Our target is a bacterial protein of the glyoxalase family.

Its sequence: MKLGWVIHYVPDVAATLAFYEAAFGCTRGMMTEGGEFGTLATGETTLAFCAETFLASDGFFDFMPMRPNKLPAASEIAFVTEDVAGAYAKAVAAGALSLIAPKEKPWGQVVAYVRDLNGFQVEICSPMG

The starting minibinder: SYEERARILREMLKELIEMLEELQERVDPNDDEAQREADFLAFVVSFLHDRVERKIEKGALSEGVEERLANIIRDFMQAVRERMQ

Predicted starting complex, target first:
Amino acid sequence: MKLGWVIHYVPDVAATLAFYEAAFGCTRGMMTEGGEFGTLATGETTLAFCAETFLASDGFFDFMPMRPNKLPAASEIAFVTEDVAGAYAKAVAAGALSLIAPKEKPWGQVVAYVRDLNGFQVEICSPMG
Amino acid sequence: SYEERARILREMLKELIEMLEELQERVDPNDDEAQREADFLAFVVSFLHDRVERKIEKGALSEGVEERLANIIRDFMQAVRERMQ
């Protein structure tokens, strides 16, 4: 078994992909023509997004929509980079909400936290080793 | 009617799945990008199929819902056609 996709439900897939490109420097994968699904090229595990209207239109299952004015879900996406301060500044300039500015941890890792345009929590951190 | 809407969507999904299977057979095994595109379409179509079947089972296929799902299925049919050319 391998982890193939992590899928977040969002109001606007195209806007979410564009935001991740601008804020975090992600490479865009694919998107369906109608914007139902979209992916980022994030290596062996694909970070993907599904439109809430696609899900809600069939009442398939209930979910708690993520919104920037609500508490974040008990989860986060963590991006690893050698330049946390630069990546954090780029993310905030693109409209990410700052939670915790870059701070060096006692073990030497630099870590920052933001929320994406939809309110998902995103960690930006340096490599552990 | 409800039964007619369900029949229409099931027939459209069956056609889409057959088109996708044909695409998977035609994709050059040495073309990594074409393989990734076919895999992505297969994932999304499988997800869509399960959603439509559950919607039908729960009796939740109103005319508005049927129309939106039919449009989505047609969009995927077009995406598959484009990749077979």

Every structure and outcome here comes from computation, with no affinity ever measured.

We begin with two swaps in the binder's second helix, p.Arg54Lys and p.Lys55Gln. Arg54 rests on the target's Phe60, while Lys55 hydrogen-bonds to the backbone of the target's Ser57 and Asp58. The predicted outcome for engagement is no real change. The new lysine only grazes Phe60, and the glutamine leans on Asp58 without those bonds, so the original contacts seem dispensable. The starting design remains the current lead.

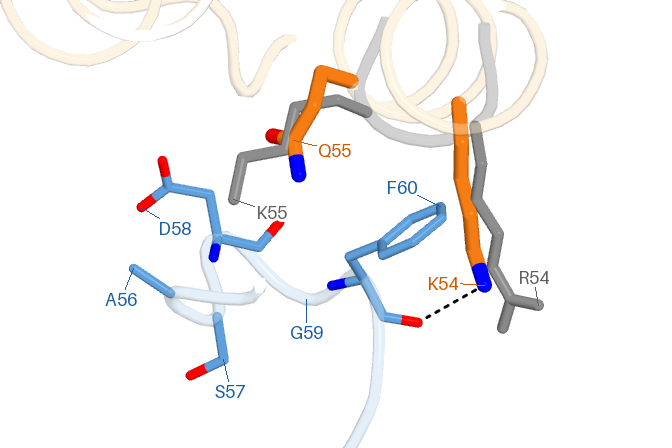
The swaps p.Arg54Lys and p.Lys55Gln near target Asp58 and Phe60, with old side chains gray, new ones orange and target residues blue. The close-ups each come from a single predicted structure, whose polar contacts are dashed; the discussion ignores those that don't recur across predictions.

Now take p.Phe47Leu with p.Asp75Ser. Phe47 lies against the target's Phe37 and Leu55; Asp75, on the third helix, sits near the target's Glu33 and Glu36. This mutant is predicted to bind far more avidly, and it becomes the current lead. The pose shifts, Leu47 makes only light contact, and Ser75 hydrogen-bonds to target Glu36 and the backbone of target Glu33 and Gly34. Replacing a repelled negative charge with a small hydrogen-bond donor plausibly helps, though the smaller residue at 47 may matter too.

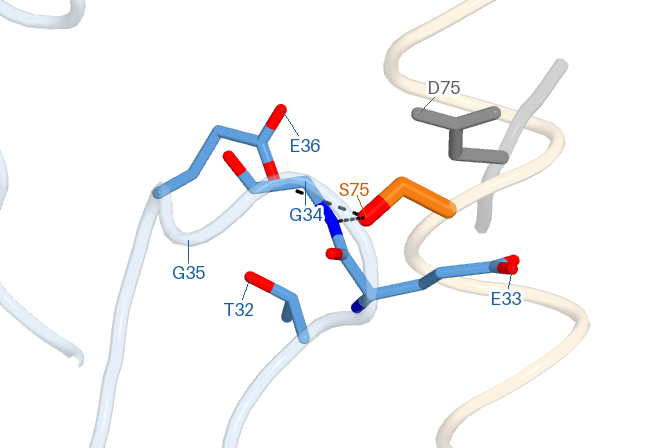
The p.Asp75Ser swap beside target Glu33, Gly34 and Glu36.

Next come p.Phe40Ile and p.Arg51Met. Phe40 covers the target's strands around Trp5, Phe37 and Thr39, and Arg51 touches target Phe54 and forms a salt bridge with target Asp58. If the binder takes on both, its engagement is expected to be enhanced, so we carry them forward. Ile40 keeps those strand contacts and reaches target Thr46. Met51 gives up the salt bridge but stays on Phe54, which the binder's Val44 and Leu48 now join. Slimmer nonpolar side chains may let the helix settle against these aromatic rings.

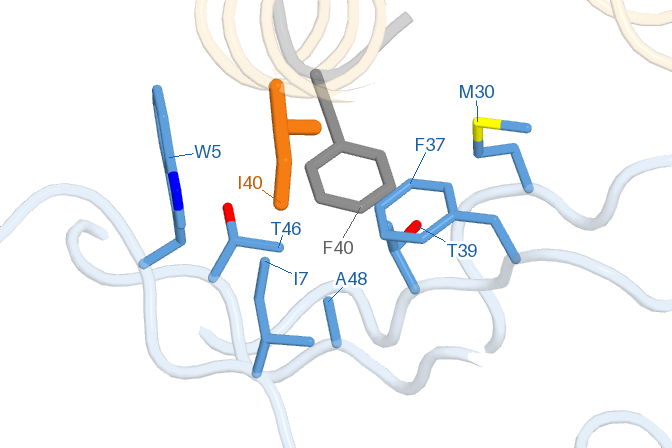
The p.Phe40Ile swap among target Trp5, Phe37, Thr39 and Thr46.

Consider p.Glu37Gln and p.Leu41Phe. Glu37 brushes the target's Gly29, Met30 and Thr39, and Leu41 sits on that same methionine. Relative to the current lead, the pair makes the predicted interaction far weaker. No reliable pose emerges, so the cause is uncertain; a phenyl ring may be too bulky beside Met30.

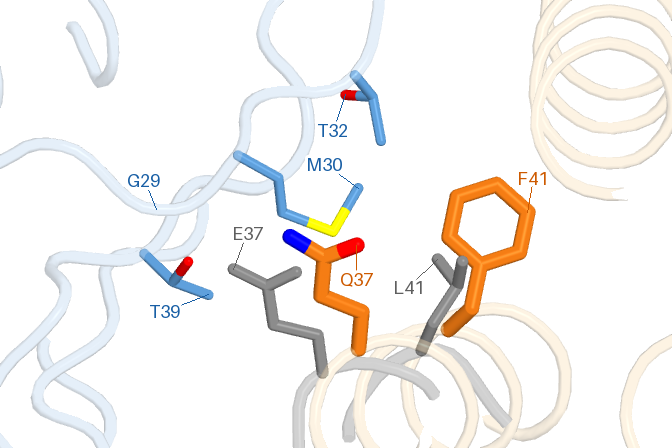
The swaps p.Glu37Gln and p.Leu41Phe near target Gly29, Met30 and Thr39.

Our next mutant carries p.Leu47Val and p.Ser75Tyr. Leu47 now touches the target's Phe60, and Ser75 bonds to the target's Glu33 to Glu36 loop. According to the prediction, the binder becomes much worse at holding the target. Again it cannot be placed with confidence. Tyrosine may not fit where serine does, and valine is shorter than leucine and less comfortable in a helix.

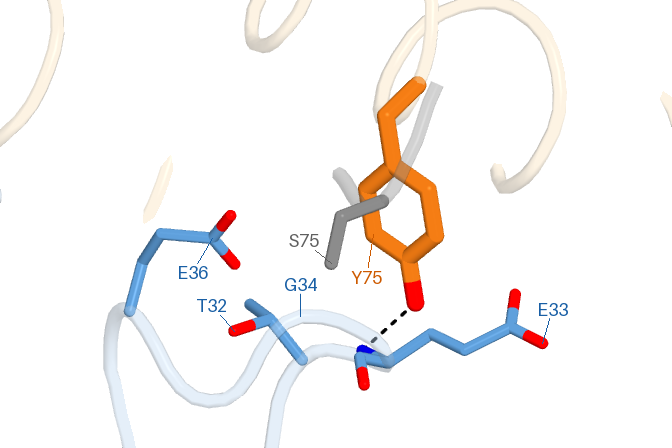
The p.Ser75Tyr swap beside target Glu33, Gly34 and Glu36.

With p.Ile40Phe and p.Ser75Asp, two starting residues return, replacing the isoleucine on the target's strands and the serine at its acidic loop. The computed result is a large loss of engagement. Phe40 touches target Ala48 instead of Thr46, and Asp75 keeps a backbone bond to target Gly34 but again faces the negative charges of target Glu33 and Glu36. Repulsion is a likely contributor, although the two reversals cannot be separated.

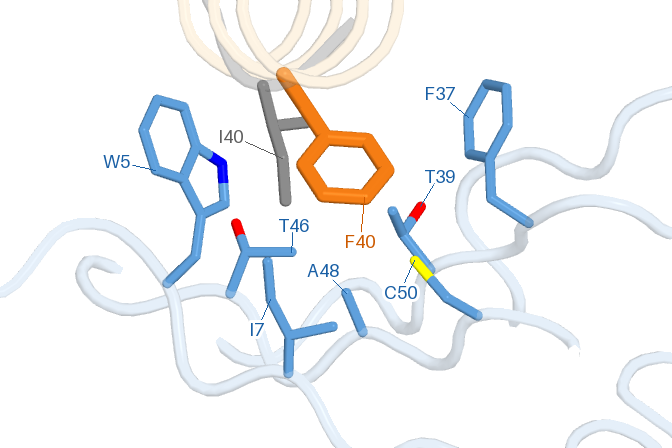
The p.Ile40Phe swap among target Trp5, Phe37, Thr39 and Ala48.

Here we combine p.Arg36Gln, p.Met51Tyr, p.Ser75Leu and p.Ala79Thr. On the target, Arg36 bonds to the Gly43 backbone, Met51 touches Phe54, Ser75 holds the acidic loop and Ala79 meets Thr32. This mutant is expected to bind far less avidly than the current lead. Gln36 and Thr79 find hydrogen bonds, to target Thr46 and the target Glu33 backbone, but Tyr51 leaves Phe54 for target Leu55 and Phe60, and Leu75 cannot reproduce serine's bonds. The new contacts apparently fail to replace the old.

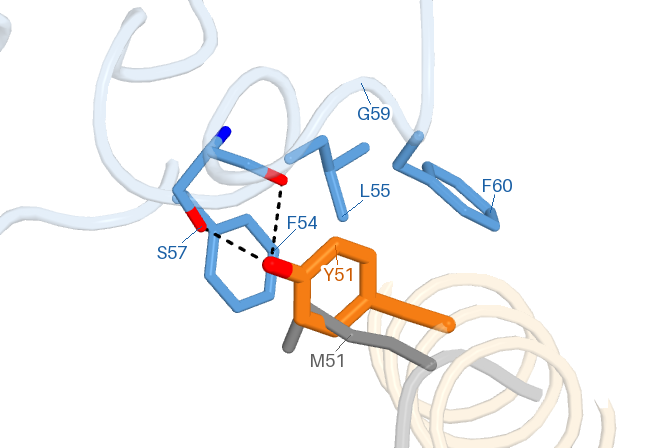
The p.Met51Tyr swap near target Phe54, Leu55 and Phe60.

Then we have p.Asp50Glu and p.Lys55Gln. Asp50 rests on the target's Phe60, and Lys55 now just skims the target's Asp58. With these swaps, predicted engagement is preserved, and the current lead stands. Glu50 stays on Phe60 and Gln55 settles against Asp58. Both positions appear to tolerate a modest polar replacement.

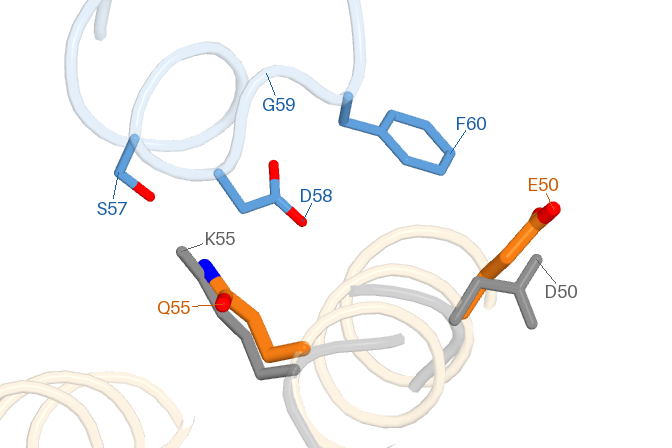
The swaps p.Asp50Glu and p.Lys55Gln near target Asp58 and Phe60.

Now for p.Arg26Glu, p.Glu33Gln, p.Phe43His and p.Val44Met. Arg26, in the first helix, has no lasting target contact. The binder's Glu33 touches target Ala41, Phe43 covers target Trp5 and Ile7, and Val44 meets target Phe37 and Phe54. Together the swaps make the modelled interaction stronger, giving us a new current lead. Glu26 stays clear, Gln33 and Met44 keep the same partners, and His43 retains only Trp5. Flexible methionine may fit better between the rings, but the contacts do not explain the gain.

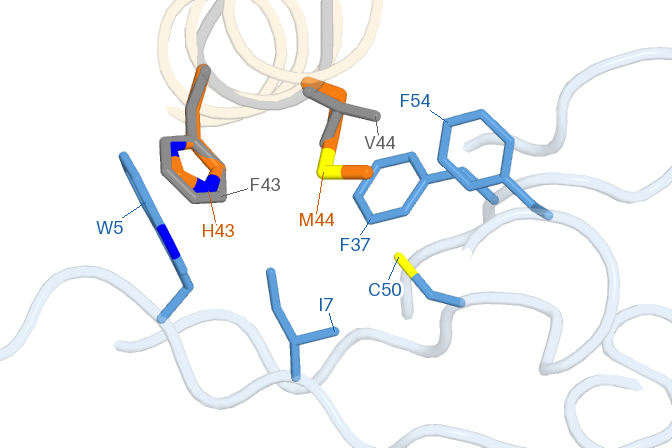
The swaps p.Val44Met and p.Phe43His near target Trp5, Ile7, Phe37 and Phe54.

Next are p.Leu41Ile, p.Asp50Glu, p.Arg68Tyr and p.Gln78Lys. Leu41, Asp50 and Gln78 touch the target's Met30, Phe60 and Glu33 respectively, and Arg68 hydrogen-bonds to its Ser57. The prediction has this mutant worse at holding the target. Ile41 and Glu50 keep their partners and Lys78 gains a salt bridge to Glu33, but Tyr68 merely grazes target Thr53 and Phe54. Since Glu50 was tolerated earlier, suspicion falls on the other swaps, perhaps the loss of arginine's bond.

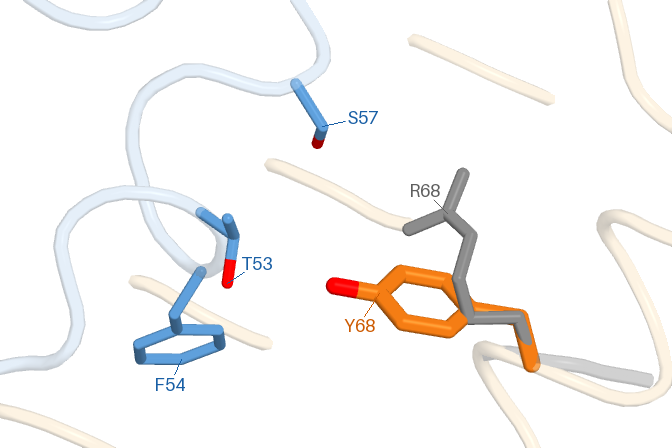
The p.Arg68Tyr swap near target Thr53, Phe54 and Ser57.

Take p.Glu37His, p.Met51Phe and p.Arg68Lys. On the target, Glu37 touches Gly29, Met51 spans Phe54 and Phe60, and Arg68 bonds to Ser57. The predicted effect on engagement is a loss. His37 adds a hydrogen bond to target Thr39, but Lys68 makes no steady contact, and Phe51, like tyrosine before it, abandons Phe54 for target Leu55. A rigid ring may be unable to follow methionine's path.

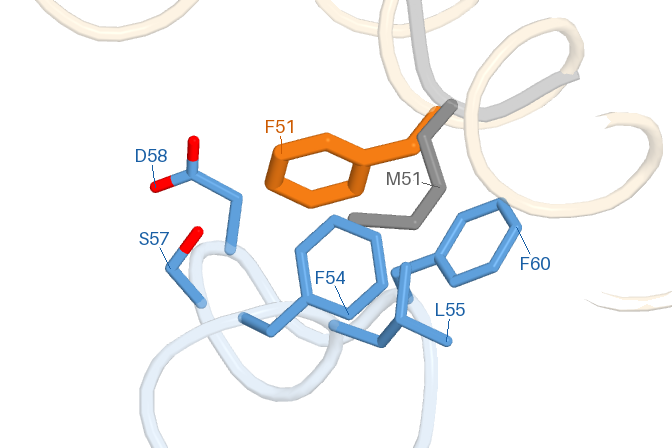
The p.Met51Phe swap near target Phe54, Leu55 and Phe60.

We turn to p.Ile17Lys, p.Ile72Asn and p.Arg83Leu. Ile17 has no steady target partner, Ile72 lies against the target's Glu36 and Phe54, and Arg83 touches its Met30. This mutant is predicted to bind more avidly, and it takes over as the current lead. Lys17 stays out of the interface and Leu83 hardly reaches Met30, while Asn72 keeps both neighbours and hydrogen-bonds to Glu36. Giving that carboxylate a polar partner is a plausible reason, though this swap is never tested alone.

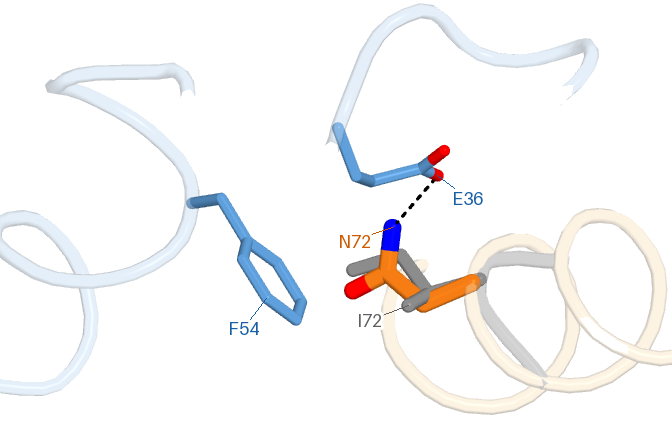
The p.Ile72Asn swap beside target Glu36 and Phe54.

Now we introduce p.Lys55Arg, p.Leu69Phe, p.Asn72His and p.Ser75Pro. Lys55 forms a salt bridge with the target's Asp58, which Leu69 brushes; Asn72 and Ser75 both bond to the target's Glu36. If the binder takes these on, its engagement is expected to be impaired. Arg55 keeps the bridge and Phe69 rests on Asp58, but neither His72 nor Pro75 hydrogen-bonds to the acidic loop. That probably costs the mutant, and proline may also distort the helix.

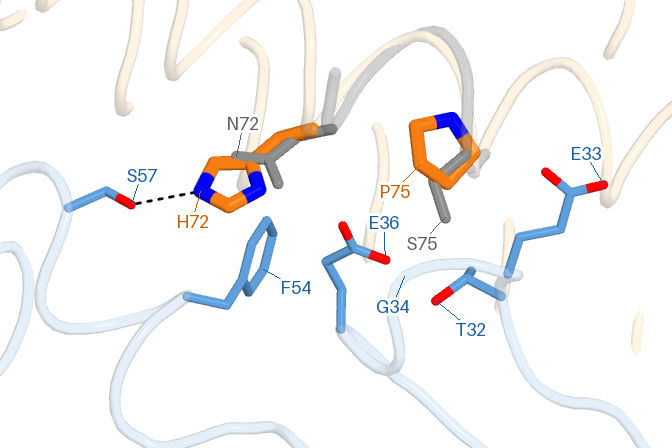
The swaps p.Ser75Pro and p.Asn72His near target Glu33, Glu36 and Phe54.

Another mutant joins p.Arg36His, p.Leu47Ile, p.Met51His and p.Ala79Asn. On the target, Arg36 holds the Gly43 backbone, Leu47 and Met51 share Phe60, and Ala79 meets Thr32. Against the current lead, the computed interaction is far weaker. There is no trustworthy pose to inspect. A polar ring at 51 may suit the aromatic patch poorly, and isoleucine at 47 branches close to the backbone, as valine did.

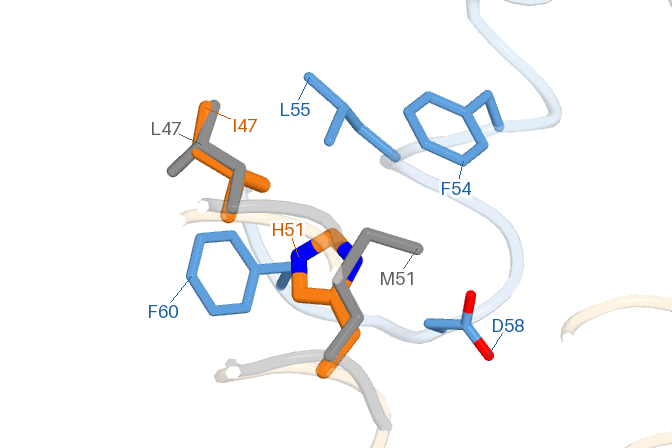
The swaps p.Met51His and p.Leu47Ile, laid onto the earlier design's pose near target Phe54 and Phe60.

Consider p.Lys17Asn, p.Glu37Asp, p.Ile40Val and p.Arg54His. Lys17 has no target partner, Glu37 touches target Gly29, Ile40 sits on the target's strands, and Arg54 bonds to the backbone of target Phe60. By the prediction, the binder becomes worse at holding the target. Asp37 gains a bond to target Thr39, but His54 loses the backbone bond, and Val40 no longer reaches target Thr39 or Thr46. Valine may underfill a site that isoleucine fits.

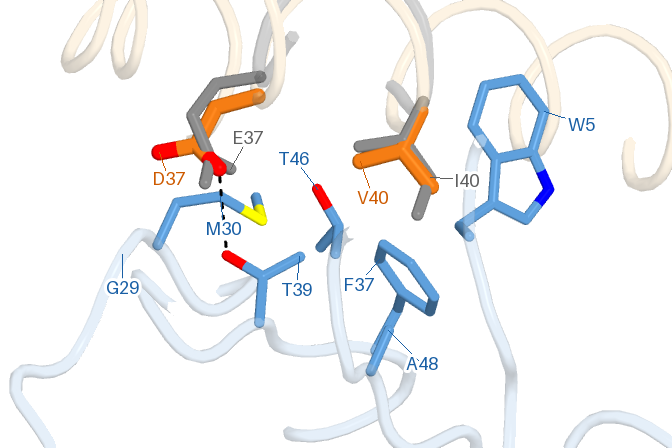
The swaps p.Ile40Val and p.Glu37Asp near target Trp5, Phe37, Thr39 and Thr46.

Next come p.Glu37Ile, p.Phe76Val and p.Leu83Ile. Glu37 touches the target's Gly29, Phe76 spans its Thr32, Glu36 and Phe54, and Leu83 skims its Met30. The modelled outcome is a large loss of engagement. No dependable complex is found, so we can only infer that valine may be too short to bridge the surfaces phenylalanine covers.

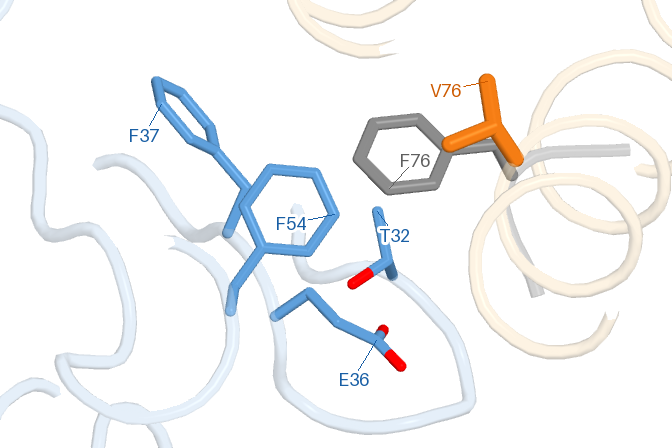
The p.Phe76Val swap near target Thr32, Glu36 and Phe54.

Here are p.His43Lys and p.Gln78Glu. His43 lies on the target's Trp5, and Gln78 just reaches the target's Glu33. This mutant is expected to bind less avidly than the current lead. Lys43 still touches Trp5, Glu78 rests on Glu33, and the binder's Ile40 loses target Thr46. A ring may suit the tryptophan better, and another acid beside the acidic loop may be unwelcome.

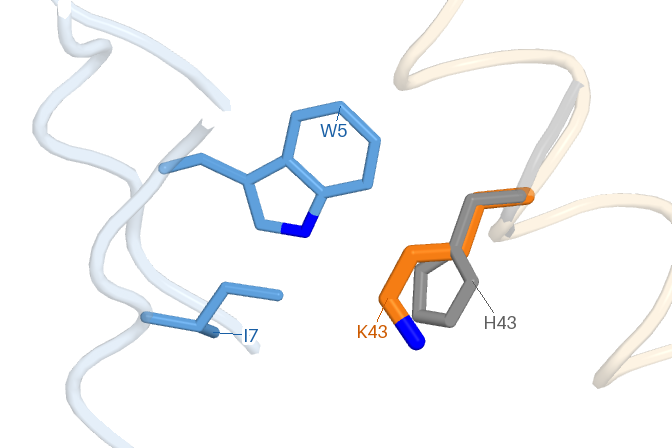
The p.His43Lys swap near target Trp5 and Ile7.

Then we try p.Gln33Val, p.Arg68Tyr and p.Asn72Met. Gln33 touches target Ala41, Arg68 now forms a salt bridge with target Asp58, and Asn72 bonds to target Glu36. With these swaps, predicted engagement is severely impaired. Val33 loses contact, Tyr68 only grazes target Thr53 and Ser57, and Met72 keeps its neighbours without the hydrogen bond. Stripping polar partners from the target's acids is a likely cause.

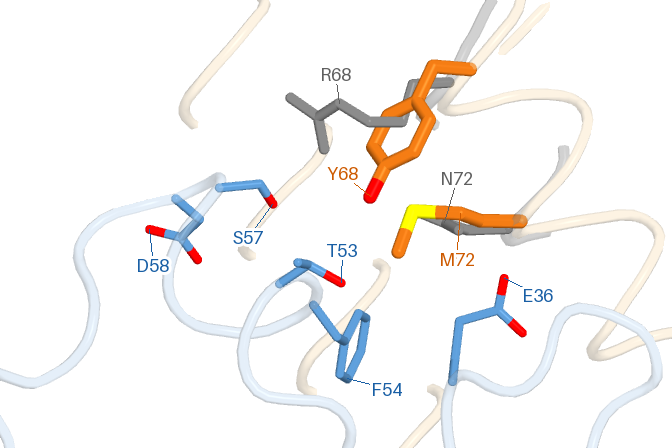
The swaps p.Asn72Met and p.Arg68Tyr near target Glu36, Phe54, Ser57 and Asp58.

Now take p.Asp50Tyr, p.Leu69Ile and p.Glu82Ala. Asp50 rests on the target's Phe60, while Leu69 and Glu82 brush its Asp58 and Met31. Relative to the current lead, the predicted interaction is weaker. Ile69 and Ala82 lose touch. Tyr50 sits on Phe60, but the binder's Arg54 no longer packs there and its Met51 leaves target Phe54, so the added bulk may displace useful neighbours.

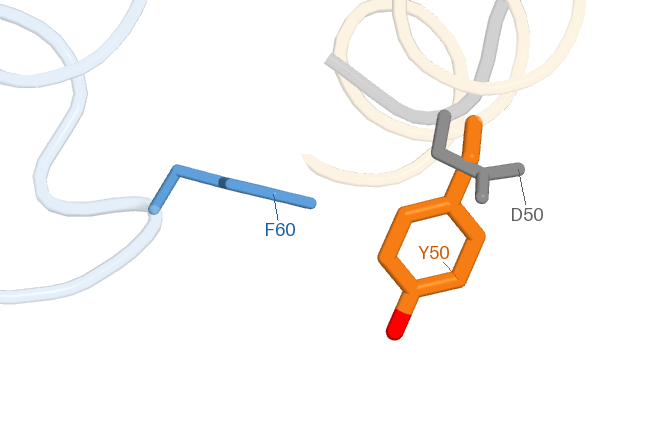
The p.Asp50Tyr swap beside target Phe60.

The best design overall is therefore the lead we reach with p.Ile17Lys, p.Ile72Asn and p.Arg83Leu. It also carries p.Arg26Glu, p.Glu33Gln, p.Phe40Ile, p.Phe43His, p.Val44Met, p.Phe47Leu, p.Arg51Met and p.Asp75Ser. It is predicted to engage the target far better than the starting design, through a confidently modelled interface.

Its sequence: SYEERARILREMLKELKEMLEELQEEVDPNDDQAQREADILAHMVSLLHDMVERKIEKGALSEGVEERLANNIRSFMQAVRELMQ

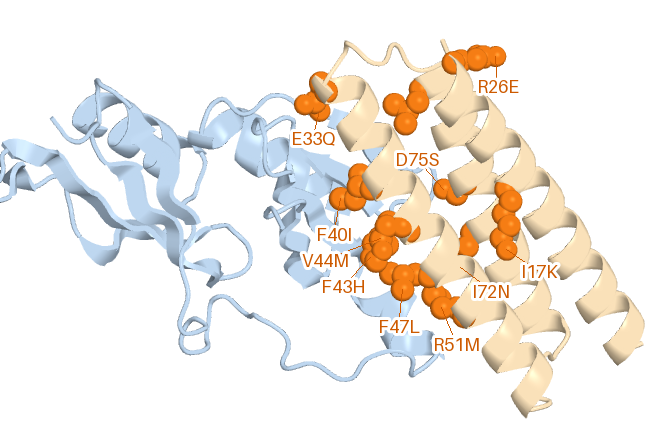
The final complex, with the target pale blue, the binder pale orange and side chains that differ from the start as orange spheres.

So what does this target want? Our swaps always come in groups, so each preference is an inference. Along the binder's second helix, the predictions favor medium-sized nonpolar side chains against the target's aromatic ones: Ile40 on target Trp5 and Phe37, Met44 on Phe37, and Leu47, Leu48 and Met51 across target Phe54 and Phe60. His43 supplies a ring against Trp5, and Arg36 holds the backbone of target Gly43.

Along the third helix, they favor small, neutral hydrogen-bond donors facing the target's acidic loop, namely Asn72 and Ser75. They also favor keeping Arg68 near target Ser57 and Asp58, and the large Phe76 between target Thr32 and Phe54.

In the binder, they argue against an acid, a bulky residue or proline at 75, rings at 51, valine or isoleucine at 47, phenylalanine or valine at 40, and shrinking 76. Modest polar swaps at 50, 54 and 55 can be tolerated, and an extra hydrogen bond or salt bridge is no guarantee of better predicted binding when the same mutant gives up other contacts.